Editing a minibinder against an Aureimonas DUF2141 protein

The target is a DUF2141 domain-containing protein from Aureimonas.

Target sequence: MRLILASLLGTLGWAGAATAADLALTIAGARSTDGVVSICLWSDGQNFPDCGKSKTAERRTVAASALGKPIVFSGLKPGTFAISALHDENDNGKLDTNLIGIPKEGIAVSNDAMPKFSAPRFAETAFALTGDADQRITLVYR

Starting binder sequence: QSRKEIIEELLIDLVWARFDFNMKRPSPKQAAGLSKAEAAALEELYERVDRIFDEMREILMKELAQ

Predicted starting complex, target first:
């Protein structure tokens, strides 16, 4: 005797309903409350980590002084995501007049998977979102 | 400071600079208010800078391998 039919009907009900998940992001390791943190939430790896080229990534900017509270991304479709973030302590969002100048910024990526000598890769930064979840990423500075 | 250490520091600085530059790049949505000419010029600027970053990284990686 099998009770599998009830569980299959339950799963079909879920598949037919609108699916939404909330992600609460905590950004740790800020060395100051100056400036802003720019955040990119990636729902695919196309053009990762160049947020400006993404057609689907969500951008968020928060004051660095506000990082004590989680940043909530609501209504996400379950799937694979990655996060990239930049702490711009200057609060102007500009490169300096010398393009090669040493940045005073912090970088964080999901899974804390920032490589030493290359751009981060989507595969190492990706995580699954299957329901409401928390993510914590840590800023690293030069 | 050894030659290897100098090259490694430049590579790390390059990674940070590129990440910063790309994070500040306007999305297609943010750029939607630009004229056709303005949008084309902006895209060309970012494409040129991306090529420069690629060339700089390639040079430094070759030097590091020696």
């Amino acid at each position: 005797m099998r009770l599998i039919l009830a569980s299959l009907l339950g799963t079909l009900g879920w598949a037919g309903a609108a699916t939404a998940a909330d992600l609460a992001l905590t950004i740790a390791g800020a060395r100051s409350t100056d400036g802003v943190v720019s955040i990119c939430l990636w729902s695919d790896g196309q053009n990762f980590p160049d947020c400006g080229k993404s057609k689907t990534a969500e951008r968020r900017t928060v004051a660095a002084s506000a990082l004590g509270k989680p940043i909530v991304f609501s209504g996400l479709k379950p799937g694979t995501f990655a996060i990239s973030a930049l702490h711009d302590e200057n609060d102007n969002g500009k490169l300096d007049t010398n393009l090669i100048g040493i940045p005073k910024e912090g970088i964080a990526v999901s899974n804390d998977a920032m490589p030493k000598f290359s751009a981060p890769r989507f595969a190492e930064t990706a995580f699954a979102l299957t329901g409401d979840a928390d993510q914590r990423i840590t800023l690293v500075y030069r | 400071q050894s030659r290897k250490e100098i090259i490694e520091e430049l590579l790390i600085d390059l990674v940070w600079a590129r990440f910063d530059f790309n994070m500040k790049r306007p999305s297609p949505k943010q750029a939607a208010g630009l004229s056709k000419a303005e949008a084309a010029a902006l895209e060309e600027l970012y494409e040129r800078v991306d090529r420069i970053f690629d060339e700089m990284r390639e040079i430094l990686m070759k030097e590091l391998a020696q």

All structures and outcomes here are computed predictions, and none has been checked by experiment.

The first step, F21->L + K24->Y, is predicted to diminish binding relative to the starting design, our initial reference. Binder K24 forms salt bridges with target D88 and E105, whereas tyrosine lies against target L86 and hydrogen-bonds to D88. The ring may be an awkward fit at this acidic patch, but F21->L could also contribute, although neither residue there holds a steady target contact.

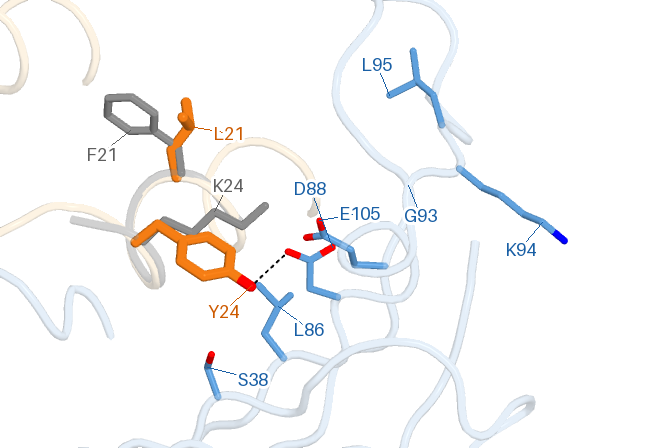
F21->L + K24->Y near target L86, D88 and E105, with old side chains gray, new ones orange and target residues blue. Throughout, dashed lines are the polar contacts of just the one model drawn; the text goes by what most predictions agree on, which may be fewer bonds.

R25->K is inferior by the score. In the binder's loop, arginine lies along target D50, G52 and K53 and makes a salt bridge with D50. Lysine gives up that bridge and hydrogen-bonds to the G52 backbone instead. Since the charge is unchanged, arginine's reach and broad guanidinium group are probably what count.

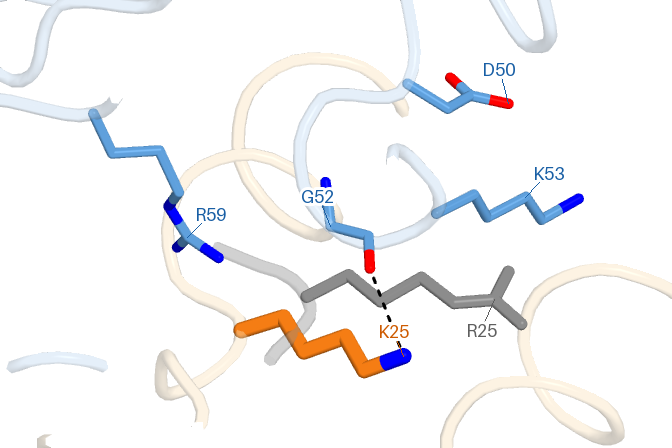
R25->K beside target D50, G52, K53 and R59.

E9->R + F19->L brings a large predicted loss. In the reference, binder E9 pairs with target R142, and binder F19 sits on a largely hydrophobic surface that includes target I107, V109 and P120. The edited binder cannot be placed reliably, so its contacts are unknown. Charge repulsion and the missing ring are both plausible causes.

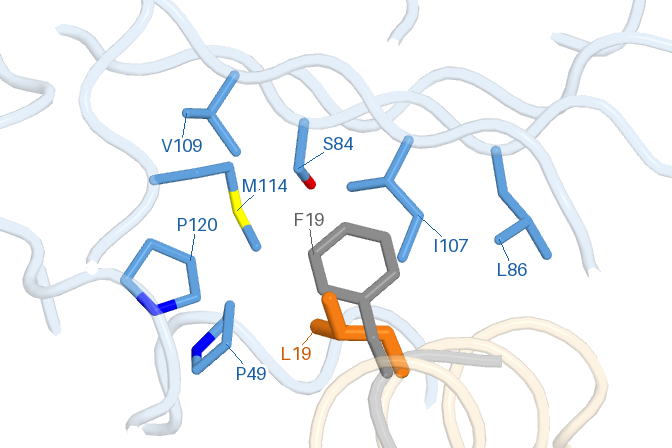
F19->L among target L86, I107, V109 and P120.

N22->Q is predicted to be beneficial and becomes the reference. Both amides, near the end of the binder's first helix, rest against target D50. Glutamine is one methylene longer, but the contacts are unchanged and do not explain the gain.

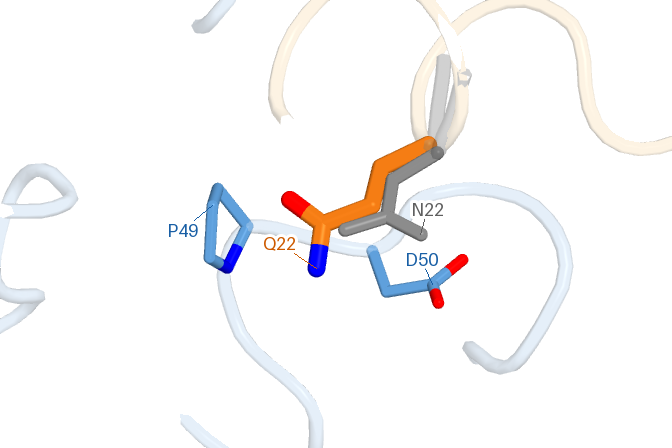
N22->Q next to target P49 and D50.

W16->H + P26->G is superior by the score, and both edits are carried forward. Histidine keeps tryptophan's hydrogen bond to the target E105 backbone and stays against I107 and R142, exchanging P103 and V140 for Y141. Binder position 26 only grazes the target either way. Glycine may let the loop relax, since binder Q22 gains main-chain hydrogen bonds with target C51 and G52, but the credit cannot be divided between the edits.

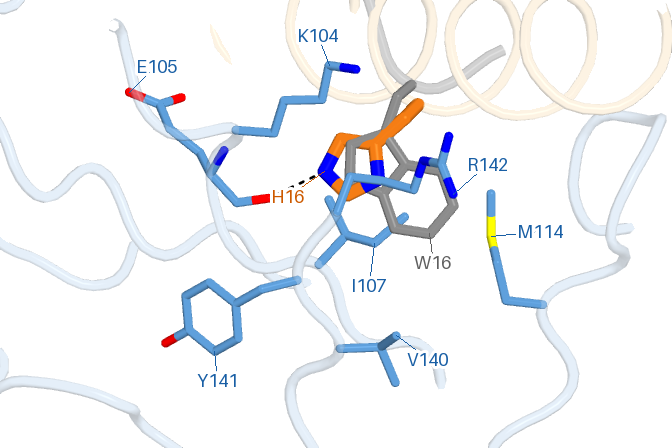
W16->H with target E105, I107, Y141 and R142.

H16->F + D20->A + K24->R + E38->A is predicted to be neutral, so the reference stands. Phenylalanine adds contact with target V140 but cannot hydrogen-bond to the E105 backbone. On the binder, A20 removes a negative charge near target E105, R24 bridges to both target D88 and E105, and position 38 stays off the interface. Gains and losses may be cancelling.

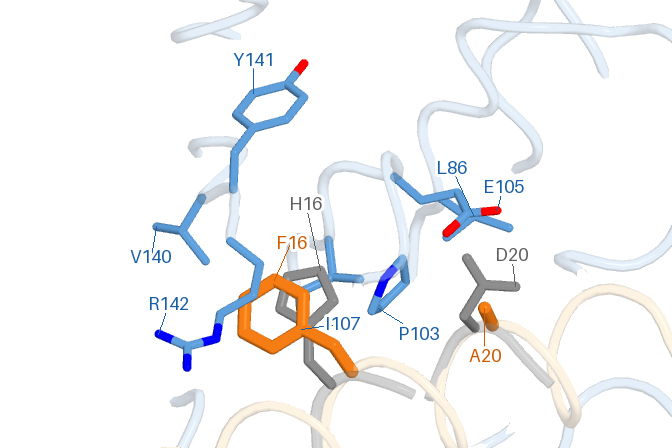
H16->F and D20->A near target L86, E105, I107 and V140.

S2->T + A17->G comes out as a predicted loss. Neither binder position touches the target consistently, before or after, so the contacts offer little explanation. Glycine's flexibility may destabilize the first helix, though its effect is not separated from that of S2->T.

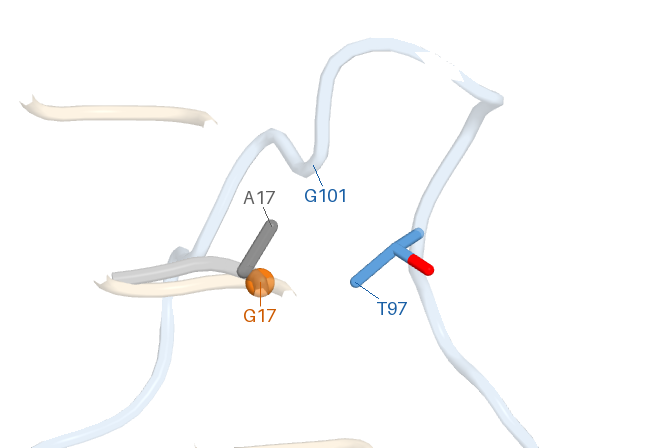
A17->G with target T97 and G101.

H16->F + D20->A, now as a pair alone, leaves the score about level and is not kept. Binder F16 again trades the hydrogen bond to the target E105 backbone for contact with V140, while binder A20 stays against target L86 without aspartate's charge. The similar result suggests that K24->R + E38->A had little net effect earlier.

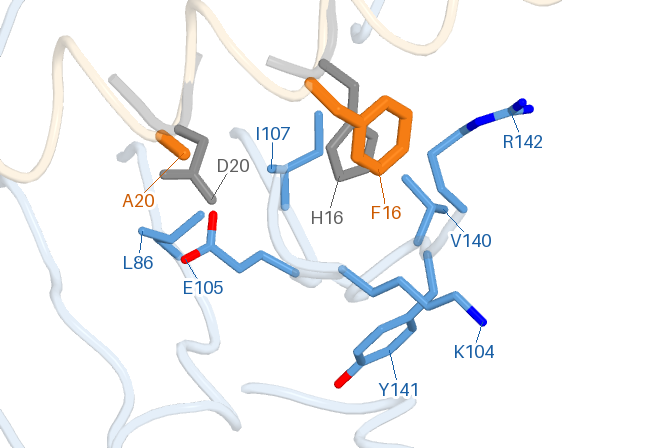
H16->F + D20->A beside target L86, E105, Y141 and R142.

E8->A + Q22->L is predicted to be deleterious. Binder A8 still touches target F117, as the glutamate did. Leucine contacts target P49 and D50, but the main-chain hydrogen bonds to C51 and G52 disappear, and binder M23 loses target S38 and C40. A branched, nonpolar residue may sit poorly beside the target's aspartate, although the smaller side chain at binder position 8 could also matter.

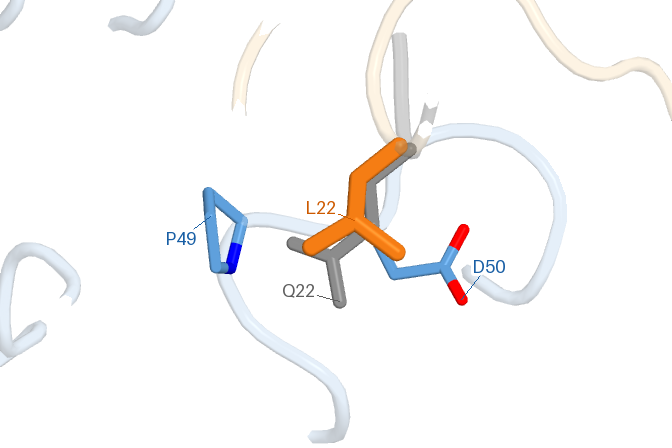
Q22->L against target P49 and D50.

Q22->K + R57->E is inferior by the score. Lysine stays against target D50 without forming a salt bridge, and keeps the main-chain bond to C51 but not G52. On the binder's second helix, R57 hydrogen-bonds to the target F117 backbone and touches S118, while glutamate does neither. Its inability to donate a hydrogen bond may account for part of the loss.

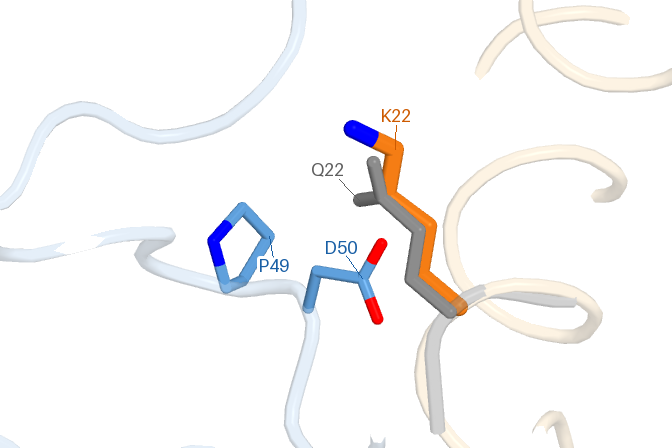
Q22->K alongside target P49 and D50.

D20->A + L45->K is predicted to boost binding and gives the new reference. Alanine removes the carboxylate near target E105 and touches I102 in place of L86, while binder position 45 makes no lasting contact. Relief of repulsion is a reasonable reading, but D20->A was neutral alongside H16->F, so either phenylalanine masked a benefit or the lysine contributes. Binder Q22 loses its main-chain bonds to the target here, so these appear dispensable.

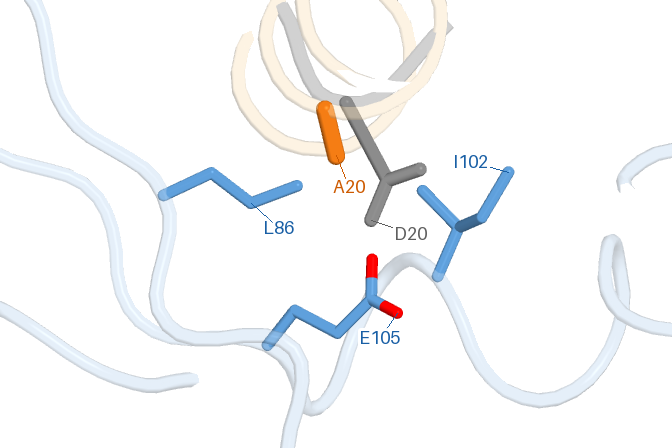
D20->A among target L86, I102 and E105.

With E9->W + R57->S, the prediction is a loss. Tryptophan gives up the salt bridge to target R142, and serine loses arginine's hold on the target F117 backbone and S118, perhaps because it is too short to reach. Neither new residue finds a steady partner, and either could be responsible.

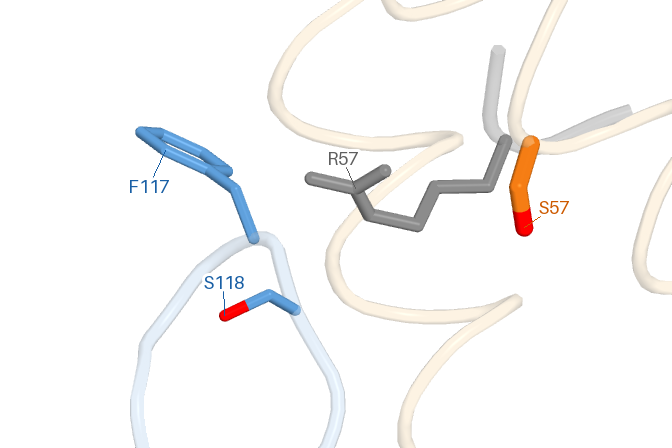
R57->S near target F117 and S118.

F19->I + R25->V is predicted to diminish binding. Isoleucine retains target I107, M114 and P120 but no longer reaches P49, S84 or V109. Valine loses arginine's contact with target K53 and its salt bridge to D50. Both side chains seem too small for their sites, and valine also lacks the charge, but their separate costs are unknown.

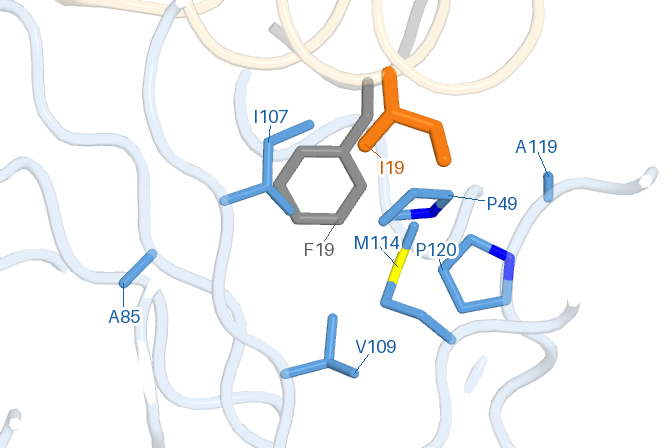
F19->I with target I107, V109, M114 and P120.

K24->Q + Q30->E + E47->D + I52->E yields a predicted gain, and the whole set enters the reference. Binder Q24 stays on target L86 and replaces the salt bridges to D88 and E105 with a hydrogen bond to D88, so a positive charge is apparently unnecessary here. Binder position 30 loses its hydrogen bond to the target G93 backbone, binder D47 preserves a salt bridge with target K53, and binder position 52 remains out of contact. These changes do not single out a cause.

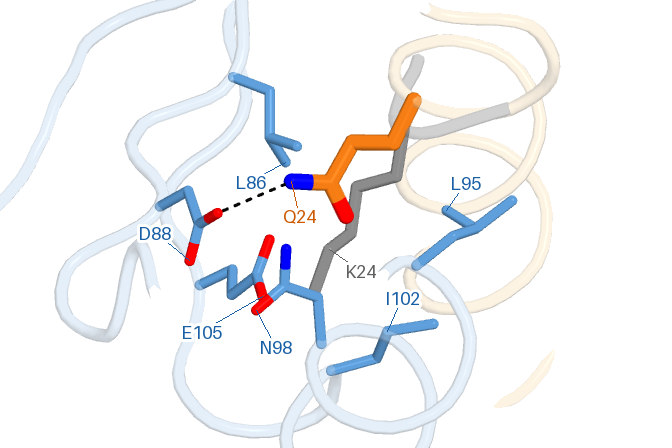
K24->Q beside target L86, D88, L95 and E105.

A17->G + M23->Q makes no appreciable difference to the score and is not adopted. Binder M23 spans the target strands at S38 to C40 and S84 to L86. Glutamine keeps the latter contacts and hydrogen-bonds to the S38 and S84 backbones and the S84 side chain, which may compensate for lost packing. Binder position 17 only brushes target I102, though a cost from glycine could be hiding a benefit from glutamine.

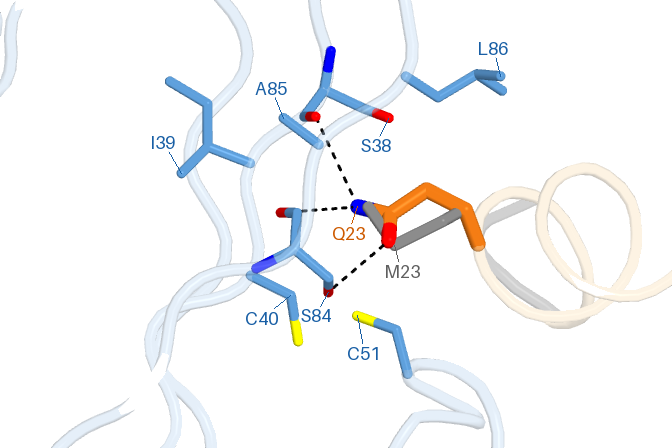
M23->Q among target S38, C40, S84 and L86.

M56->L + R57->H is predicted to be neutral, leaving the reference unchanged. Binder position 56 has no persistent target contact in either form. Histidine loses target S118 but keeps the hydrogen bond to the F117 backbone. Glutamate and serine both lost that bond in inferior designs, which suggests it is the useful part of arginine's role.

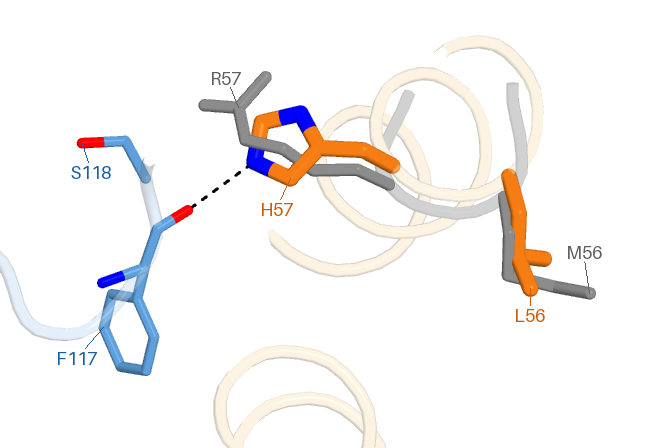
M56->L + R57->H with target F117 and S118.

The best design of the run carries W16->H + D20->A + N22->Q + K24->Q + P26->G + Q30->E + L45->K + E47->D + I52->E. It is far superior to the start by the score, and its interface is predicted with confidence.

Final binder sequence: QSRKEIIEELLIDLVHARFAFQMQRGSPKEAAGLSKAEAAALEEKYDRVDREFDEMREILMKELAQ

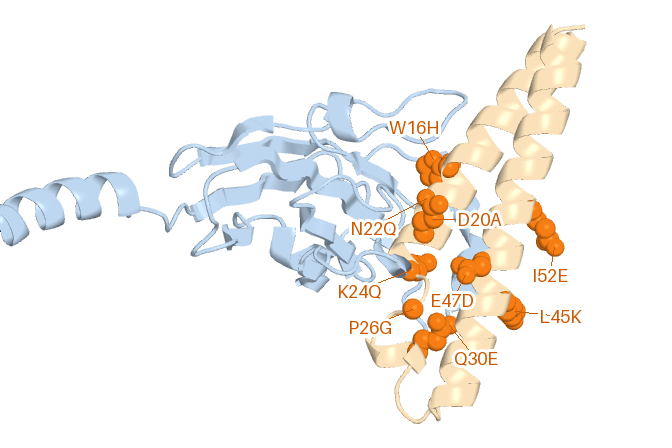
The final complex, with the target pale blue, the binder pale orange and side chains that differ from the start as orange spheres.

The predictions favor a binder whose first helix carries most of the interface. Binder L11, I12 and V15 gather around target F117, and the acidic E9 and D13 pair with target R142, although among these only E9 was varied. Binder position 16 suits a ring that can donate a hydrogen bond to the target E105 backbone, and position 19 does best with phenylalanine over target I107, V109, M114 and P120. Further along the binder, the favored pattern is a small uncharged residue at 20, glutamine at 22 and 24, and methionine or possibly glutamine at 23. Beyond that helix, it is arginine at 25 facing target D50, glycine at 26, and arginine or histidine at 57 to reach the target F117 backbone.

The predictions disfavor designs that lose the binder's acid at 9, put a smaller aliphatic residue at 19, carry leucine or lysine at 22 or tyrosine at 24, or drop the hydrogen bond from 57. Even lysine is an inferior substitute for binder R25. Only that edit and N22->Q were made singly, so the other preferences are inferred from combined edits and modelled contacts.